# A nanobody against an ATP-cone domain

The binder covers a largely helical surface of an ATP-cone domain-containing protein from an Oscillospiraceae bacterium, where hydrophobic side chains are bordered by charged ones. Structures and outcomes here are computed rather than measured, with each change judged by how a model rates the predicted interface.

Target: MRIIKRSGQNEKFSLNKLRLSVTYASDRSGKPLNKGDLDVVVSEIMQIIGNRDSIKSVHIKMITAGVLYVLGFREISKQYSDFKV

Starting nanobody: QVQLVESGGGLVQAGGSLRLSCAVSGRISSIIFMGWFRQAPGKEREFVATILVYSGRLLYADSVKGRFTISRDTAKNMVFLQMNSLKIEDTALYYCAVLVVDLSDNEDDSYLPMYWGQGTQVTVSS

Predicted starting complex, target first:
């Protein structure tokens, strides 16, 4: 699966890179995710993304921030992105 | 655009039950989460329960687990929250919410596309 950046540039999707980005936000939040919660967050993101050939990076950010928010990880969602709610 | 209307709130004694309903209308095909949040006076809005539309997974805040049940009626575009064994600390304004991400559409990267109802008051008395 390819990520289409705002610049129009493509890059290959990396599950590890996604996990690292969530972990980064989690560590800055003061109440970091445990491994089980991180696995649930990533699993839900991957199910929403599905088997697409490509996805825009802004949509990955919205899905990721949204998953964090609706699972009750509001501070981590805020650390992940600057989306207003 | 999506609109949400909550109903079913009221005054109930501790240990009692209430069933909240949320009617969802508008562009519903792009909803990826449906859920309930609550806000007590002077507190921040907190997560209560959610349905993750793609996985079917149901998730609950620890404070309500085993007492509250979220469900949906897809044919009628309804979301429900069955609240049992209510406690005084469950007193809050309860909001239905959905997250809408249309992967084929344009992006507004300033807002998380959450839609909220007006809220329905739940008051639990001793």

Numbering is sequential along each chain and follows no antibody scheme. At the start, the binder's CDR1 loop lies against target Ile48, Gly66, Val67 and Val70, while CDR2 surrounds target Glu44. The long CDR3 runs past target His59 and Met62 to Arg6 and the C-terminus. Mutations are always in the binder, and each variant is compared with the template, the best design so far.

## The three loops on the target surface

Together, Tyr54→Gly, Asp102→Tyr and Asp109→Glu are predicted to destabilize the complex severely. In the template, Tyr54 rests on target Gln47 and Ile48, Asp102 grazes target His59, and Asp109 forms a salt bridge with target Arg6 beside Phe83. The variant cannot be placed reliably. Losing the Tyr54 ring is a plausible cost, but the three effects cannot be separated.

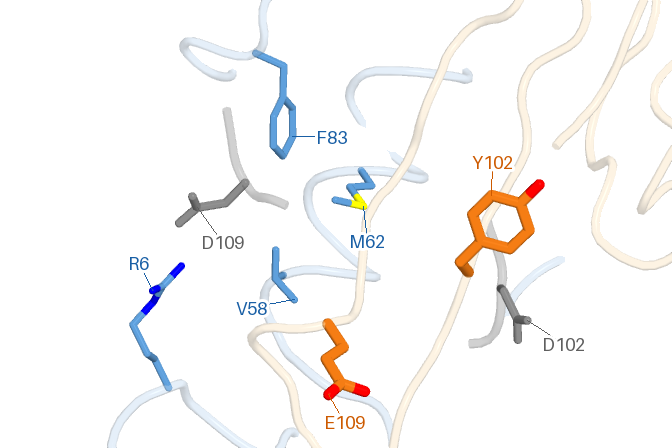
Asp109→Glu and Asp102→Tyr are laid onto the template's pose near target Arg6, Val58, Met62 and Phe83, with old side chains gray, new ones orange and target residues blue. In every panel, a dashed line is a polar contact in that particular model; the text goes by what most predictions agree on, which may be fewer bonds.

Ser55→Asn is disfavored by the calculation. The serine hydrogen-bonds to target Glu44, whereas asparagine leaves the pose uncertain. An amide can donate a hydrogen bond too, so size or geometry may be the difficulty.

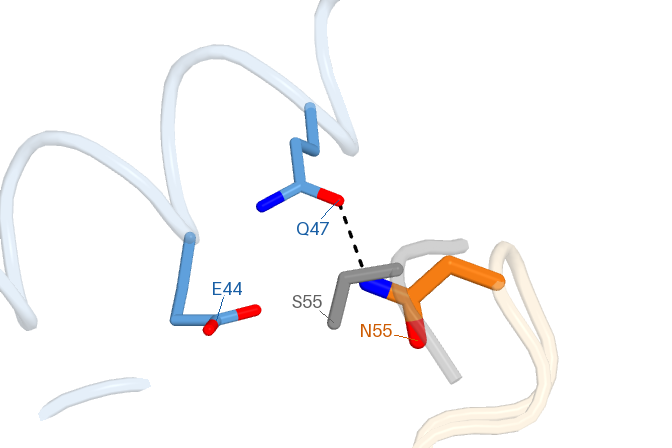
Ser55→Asn is shown beside target Glu44 and Gln47.

With Phe33→Leu and Pro113→Arg, the nanobody is much less likely to bind, by the model. Phe33 spans target Ile48, Gly66, Val67 and Val70, while Pro113 has no stable contact. No dependable pose emerges. Leucine may cover the patch poorly, or removing proline may loosen CDR3.

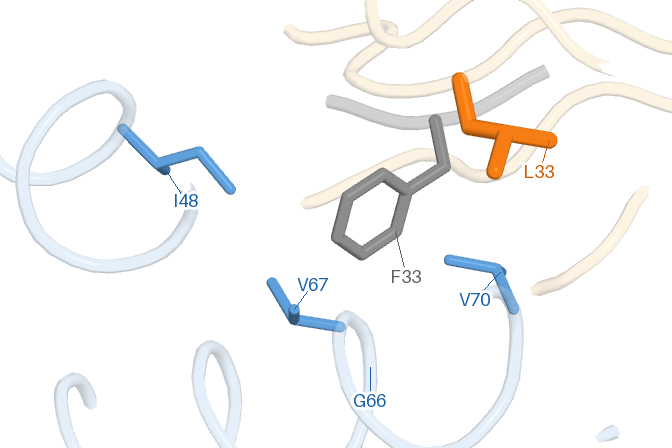
Phe33→Leu is shown with target Ile48, Gly66, Val67 and Val70.

Pairing Phe33→Tyr with Asp109→Glu is predicted to be damaging. Tyr33 keeps only target Val70 from the old patch, and Glu109 lets go of target Arg6 and Phe83. Further along CDR3, Ser110 loses its backbone hydrogen bond to target Lys84, and Tyr111 and Leu112 give up packing on the target's C-terminus. Either mutation could be responsible.

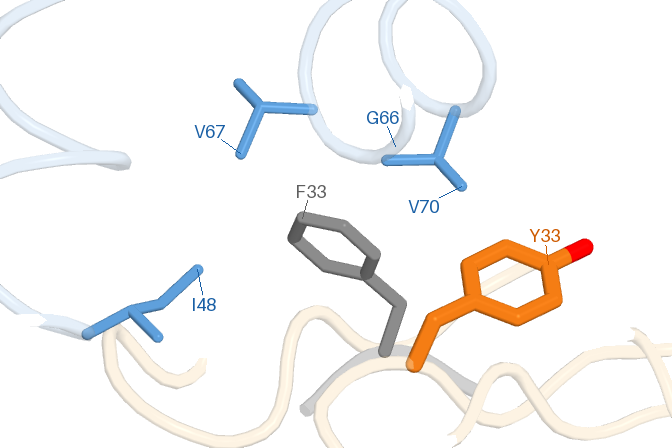
Phe33→Tyr is shown facing target Ile48, Gly66, Val67 and Val70.

Asp102→Thr is predicted to destabilize the complex, and its pose is unreliable. Since the aspartate only brushes target His59, the contacts do not explain this result.

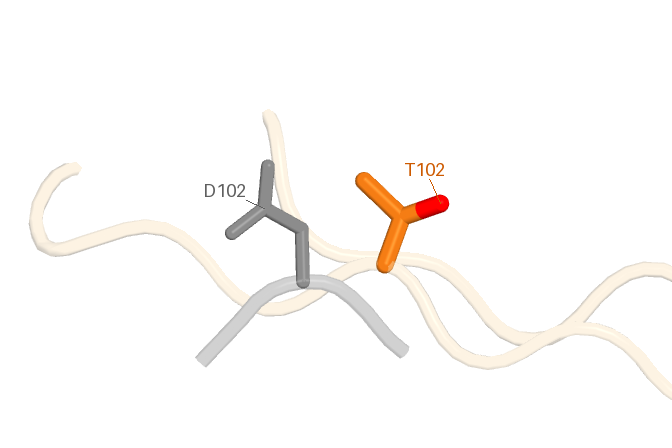
Asp102→Thr is shown with no target residue near enough to draw.

The calculation disfavors the combination of Ile32→Leu, Phe33→Tyr and Asp109→Glu. Leu32 still meets target Ile48, and this time Tyr33 holds Gly66, Val67 and Val70 of the target. Glu109 again finds no lasting partner, and the Ser110 bond to target Lys84 again disappears. This suggests that the shared pair of mutations disturbs CDR3, without singling out either one.

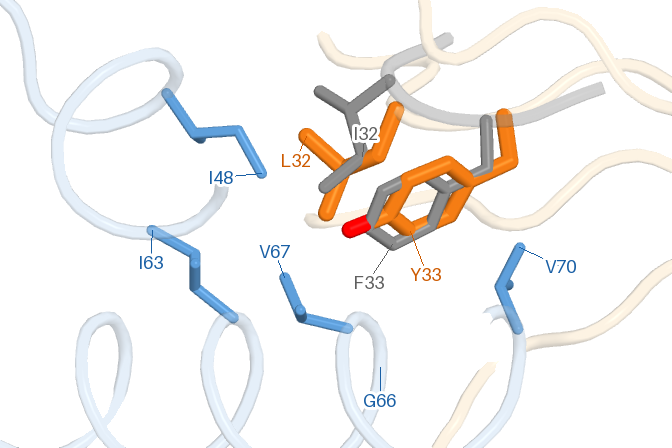
Phe33→Tyr and Ile32→Leu are shown with target Ile48, Ile63, Gly66, Val67 and Val70.

## CDR3 along the Met62 helix

Val101→Ile with Ser110→Thr is predicted to be advantageous, and this variant becomes the template. Valine only skims target His59, Met62 and Ile63, but isoleucine, one carbon larger, settles against Met62 and Ile63. Thr110 preserves the backbone bond to target Lys84, and Leu99 picks up target Val70. Fuller hydrophobic packing is a reasonable explanation, although neither mutation is tested alone.

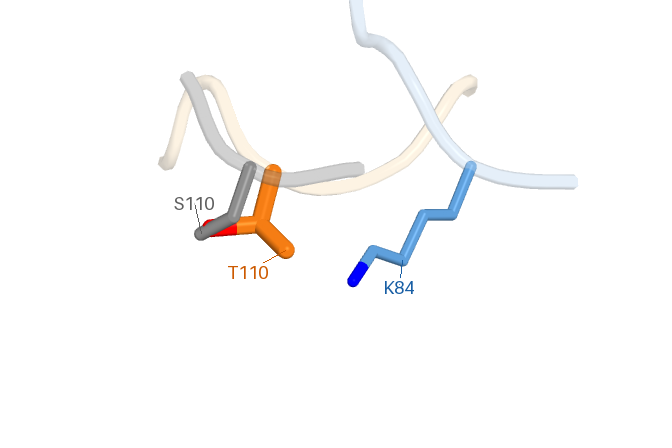
Ser110→Thr is shown next to target Lys84.

Ile101→Leu is strongly disfavored by the calculation. Leucine keeps target Ile63 but loses Met62. The hydrogen bonds from Asp105 to target His59 and from Asn106 to target Lys56 also vanish, and the binder's own Glu44 comes close to target Glu75, a like charge. Leucine branches one carbon farther from the backbone than isoleucine, and that change of shape apparently unsettles the loop.

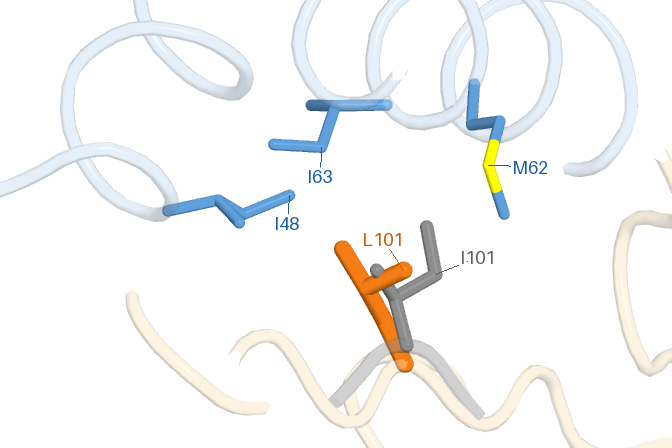
Ile101→Leu is shown against target Ile48, Met62 and Ile63.

A variant carrying Ile101→Thr, Leu103→Ile and Asn106→Gln is far less likely to bind, by the model, and has no trustworthy pose. Threonine brings a hydroxyl to the hydrophobic site at target Met62 and Ile63. Isoleucine reshapes the side chain lying on target Arg52, His59 and Ile63, and glutamine lengthens the one bonded to target Lys56. Any of these could contribute.

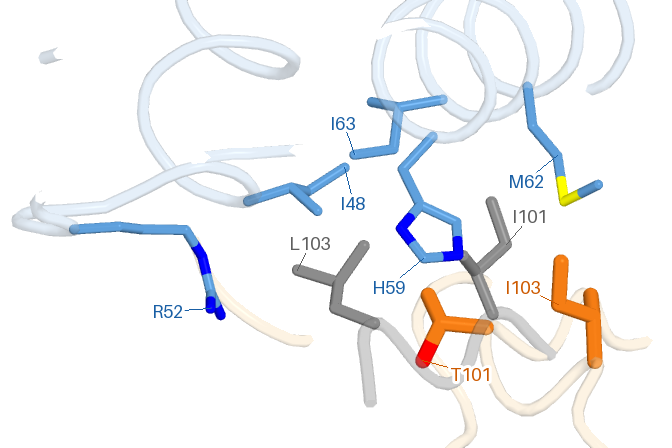
Leu103→Ile and Ile101→Thr are laid onto the template's pose near target Ile48, Arg52, His59, Met62 and Ile63.

Leu99→Arg and Thr110→Ile together are predicted to be very damaging. In the template, Leu99 contacts target Gly66 and Val70, and Thr110 bonds to target Lys84 through its backbone. The variant adds a charge at the first site and removes a hydroxyl at the second, but without a convincing pose the cause stays open.

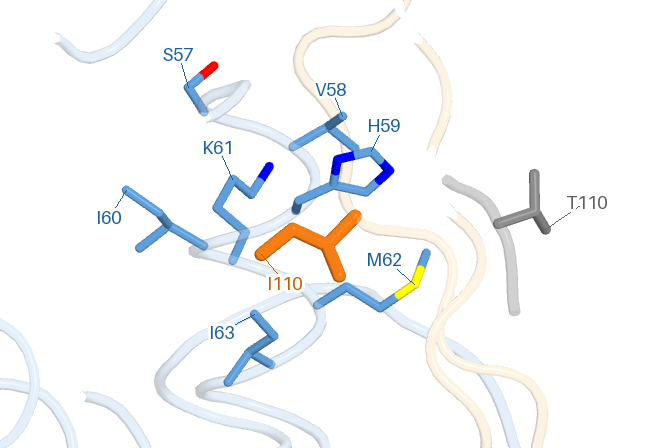
Thr110→Ile is laid onto the template's pose near the target stretch from Ser57 to Ile63.

## Around target Glu44 and Arg6

Leu52→Ile makes binding less likely, by the model. Both side chains lie against target Glu44 and Leu71, but nearby Tyr54 loses target Gln47, while Phe33 gains target Val67. Branching next to the backbone may shift CDR2 unfavorably.

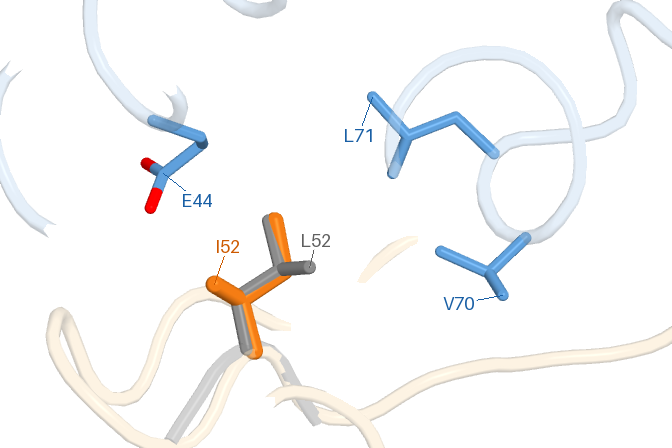
Leu52→Ile is shown with target Glu44, Val70 and Leu71.

Asp109→Asn is predicted to be tolerated, with little change, and the template stays. The neutral amide gives up the salt bridge to target Arg6 and the contact with Phe83, resting on target Met62 instead. Phe33 meanwhile gains target Ile48 and Val67. The salt bridge thus seems dispensable, and its loss alone is unlikely to explain the Glu109 variants.

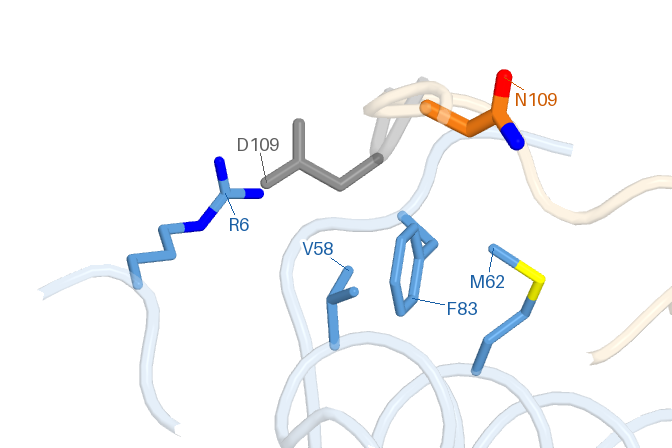
Asp109→Asn is shown among target Arg6, Val58, Met62 and Phe83.

Ser55→Glu is predicted to destabilize the complex greatly, leaving no reliable pose. A carboxylate replaces the hydroxyl that bonds to target Glu44. Charge repulsion on top of extra bulk would explain why glutamate fares even worse than asparagine.

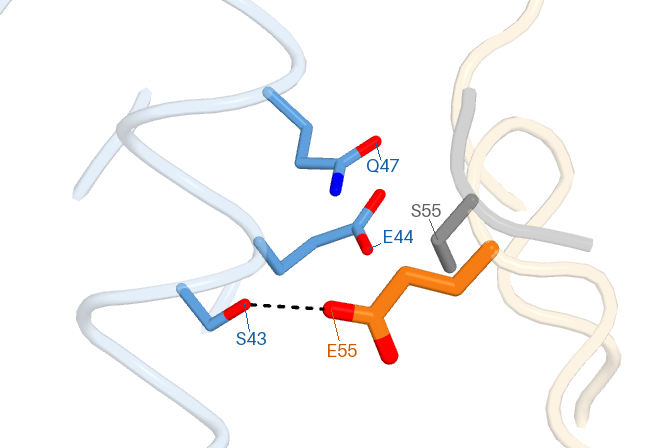
Ser55→Glu is shown near target Ser43, Glu44 and Gln47.

For Arg57→Lys the calculation has no real preference, so arginine is kept. Lysine maintains the salt bridge with target Glu44 but drops the contact with target Val40. The positive charge appears to matter more than the group carrying it.

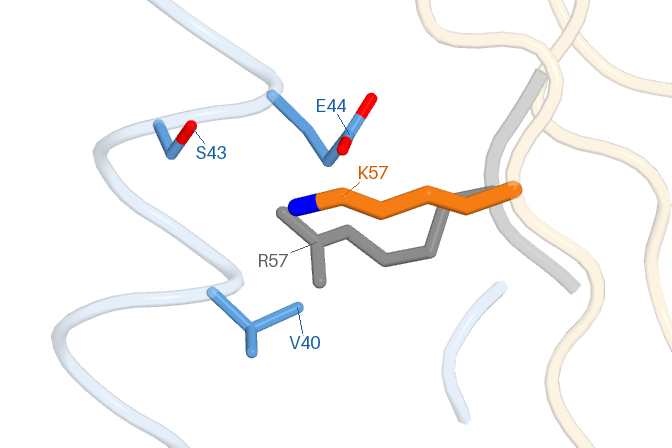
Arg57→Lys is shown with target Val40, Ser43 and Glu44.

## The His59 region and the neighboring helical face

Leu103→Phe is predicted to stabilize the complex and is carried into the template. The ring retains leucine's contacts with target Arg52, His59 and Ile63 and reaches target Ile55 as well. Ile101 gains target His59, though Leu52 loses target Leu71 and Leu99 loses target Gly66. The broad aromatic face probably fills this site more completely.

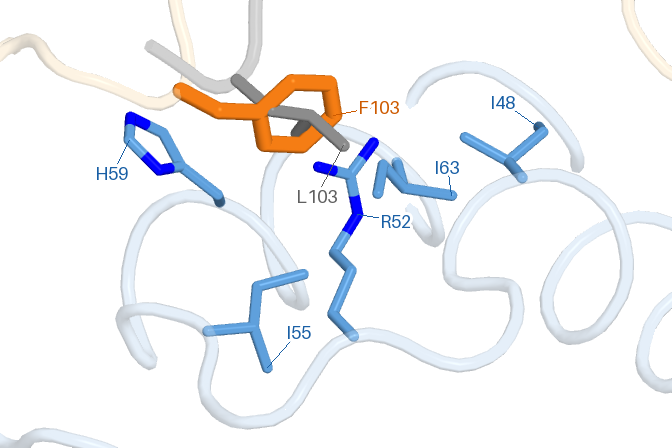
Leu103→Phe is shown among target Ile48, Arg52, Ile55, His59 and Ile63.

On this template, Leu52→Ile is again predicted to be damaging. Isoleucine keeps target Glu44 and adds Val70, while distant Asp102 loses a backbone hydrogen bond to target His59. The same outcome in two backgrounds points to a preference for leucine's shape, though the local contacts do not reveal why.

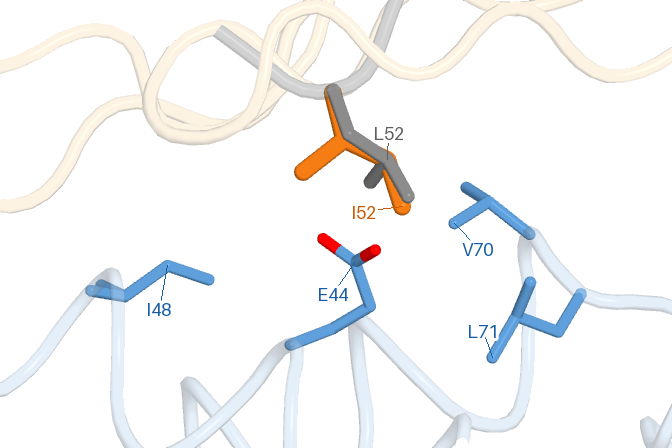
Leu52→Ile is shown with target Glu44, Ile48, Val70 and Leu71.

Combining Ile32→Leu, Leu99→Arg and Glu107→Tyr is favored by the calculation, and all three enter the template. Leu32 retains target Ile48. Position 99, by now only glancing off target Met62 and Gly66, lightly touches target Tyr69 as arginine. Glu107 has no persistent contact in the preceding template, whereas Tyr107 lies on target His59 and Met62. This added packing may outweigh the loss of the Tyr111 and Leu112 contacts with target Lys84, but no variant isolates it. Evidently Arg99, disfavored earlier alongside Ile110, can be accommodated in this setting.

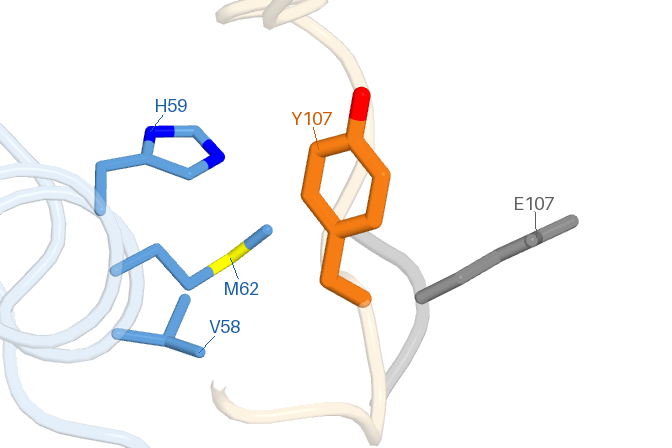
Glu107→Tyr is shown against target Val58, His59 and Met62.

Leu32→Tyr, Tyr54→Asp and Ser55→Thr jointly make binding far less likely, by the model, and the pose becomes uncertain. Tyrosine adds bulk at target Ile48. Aspartate replaces the ring covering target Gln47 and Ile48 with a negative charge near target Glu44, and threonine may crowd the serine's hydrogen bond to that glutamate. Their separate shares are unknown.

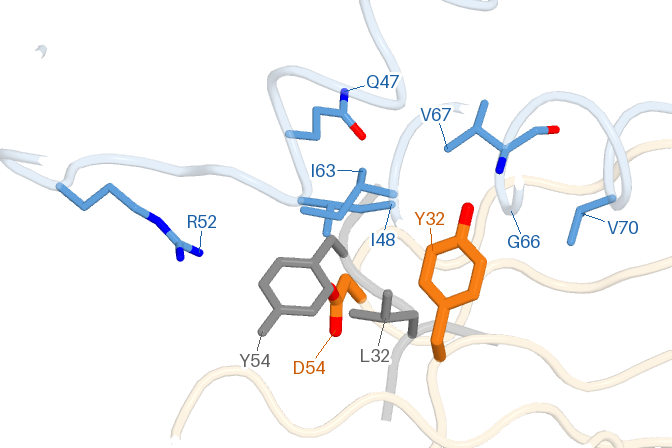
Leu32→Tyr and Tyr54→Asp are shown near target Gln47, Ile48, Arg52, Ile63, Gly66, Val67 and Val70.

## The whole interface

The best design overall carries Ile32→Leu, Leu99→Arg, Val101→Ile, Leu103→Phe, Glu107→Tyr and Ser110→Thr. It has a confidently modelled interface and is predicted to be much more favorable than the start.

Final nanobody: QVQLVESGGGLVQAGGSLRLSCAVSGRISSILFMGWFRQAPGKEREFVATILVYSGRLLYADSVKGRFTISRDTAKNMVFLQMNSLKIEDTALYYCAVRVIDFSDNYDDTYLPMYWGQGTQVTVSS

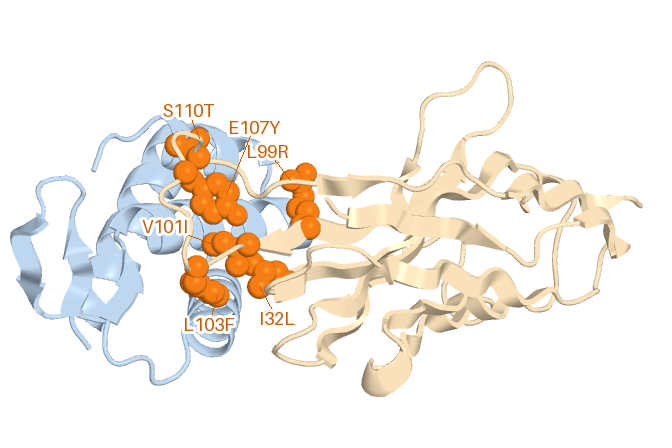
The final complex shows the target in pale blue and the binder in pale orange, with side chains that differ from the start as orange spheres.

The predictions favor hydrophobic cover over the target's helices. On target Ile48, Gly66, Val67 and Val70, that means Phe33 flanked by an aliphatic residue at binder position 32, with Tyr54 over target Gln47 and Ile48. Around target His59, Met62 and Ile63, they favor Ile101, Phe103 and Tyr107, with phenylalanine's benefit shown in isolation. Asp105 and Asn106 add hydrogen bonds to target His59 and Lys56.

At target Glu44, the calculations favor the small hydroxyl of Ser55, accept arginine or lysine at binder position 57, and prefer Leu52 alongside. The salt bridge to target Arg6 appears optional. The changes they advise against are a larger or acidic side chain at binder position 55, threonine in place of Asp102, and exchanging leucine and isoleucine at positions 52 and 101, where shape seems to count as much as hydrophobicity.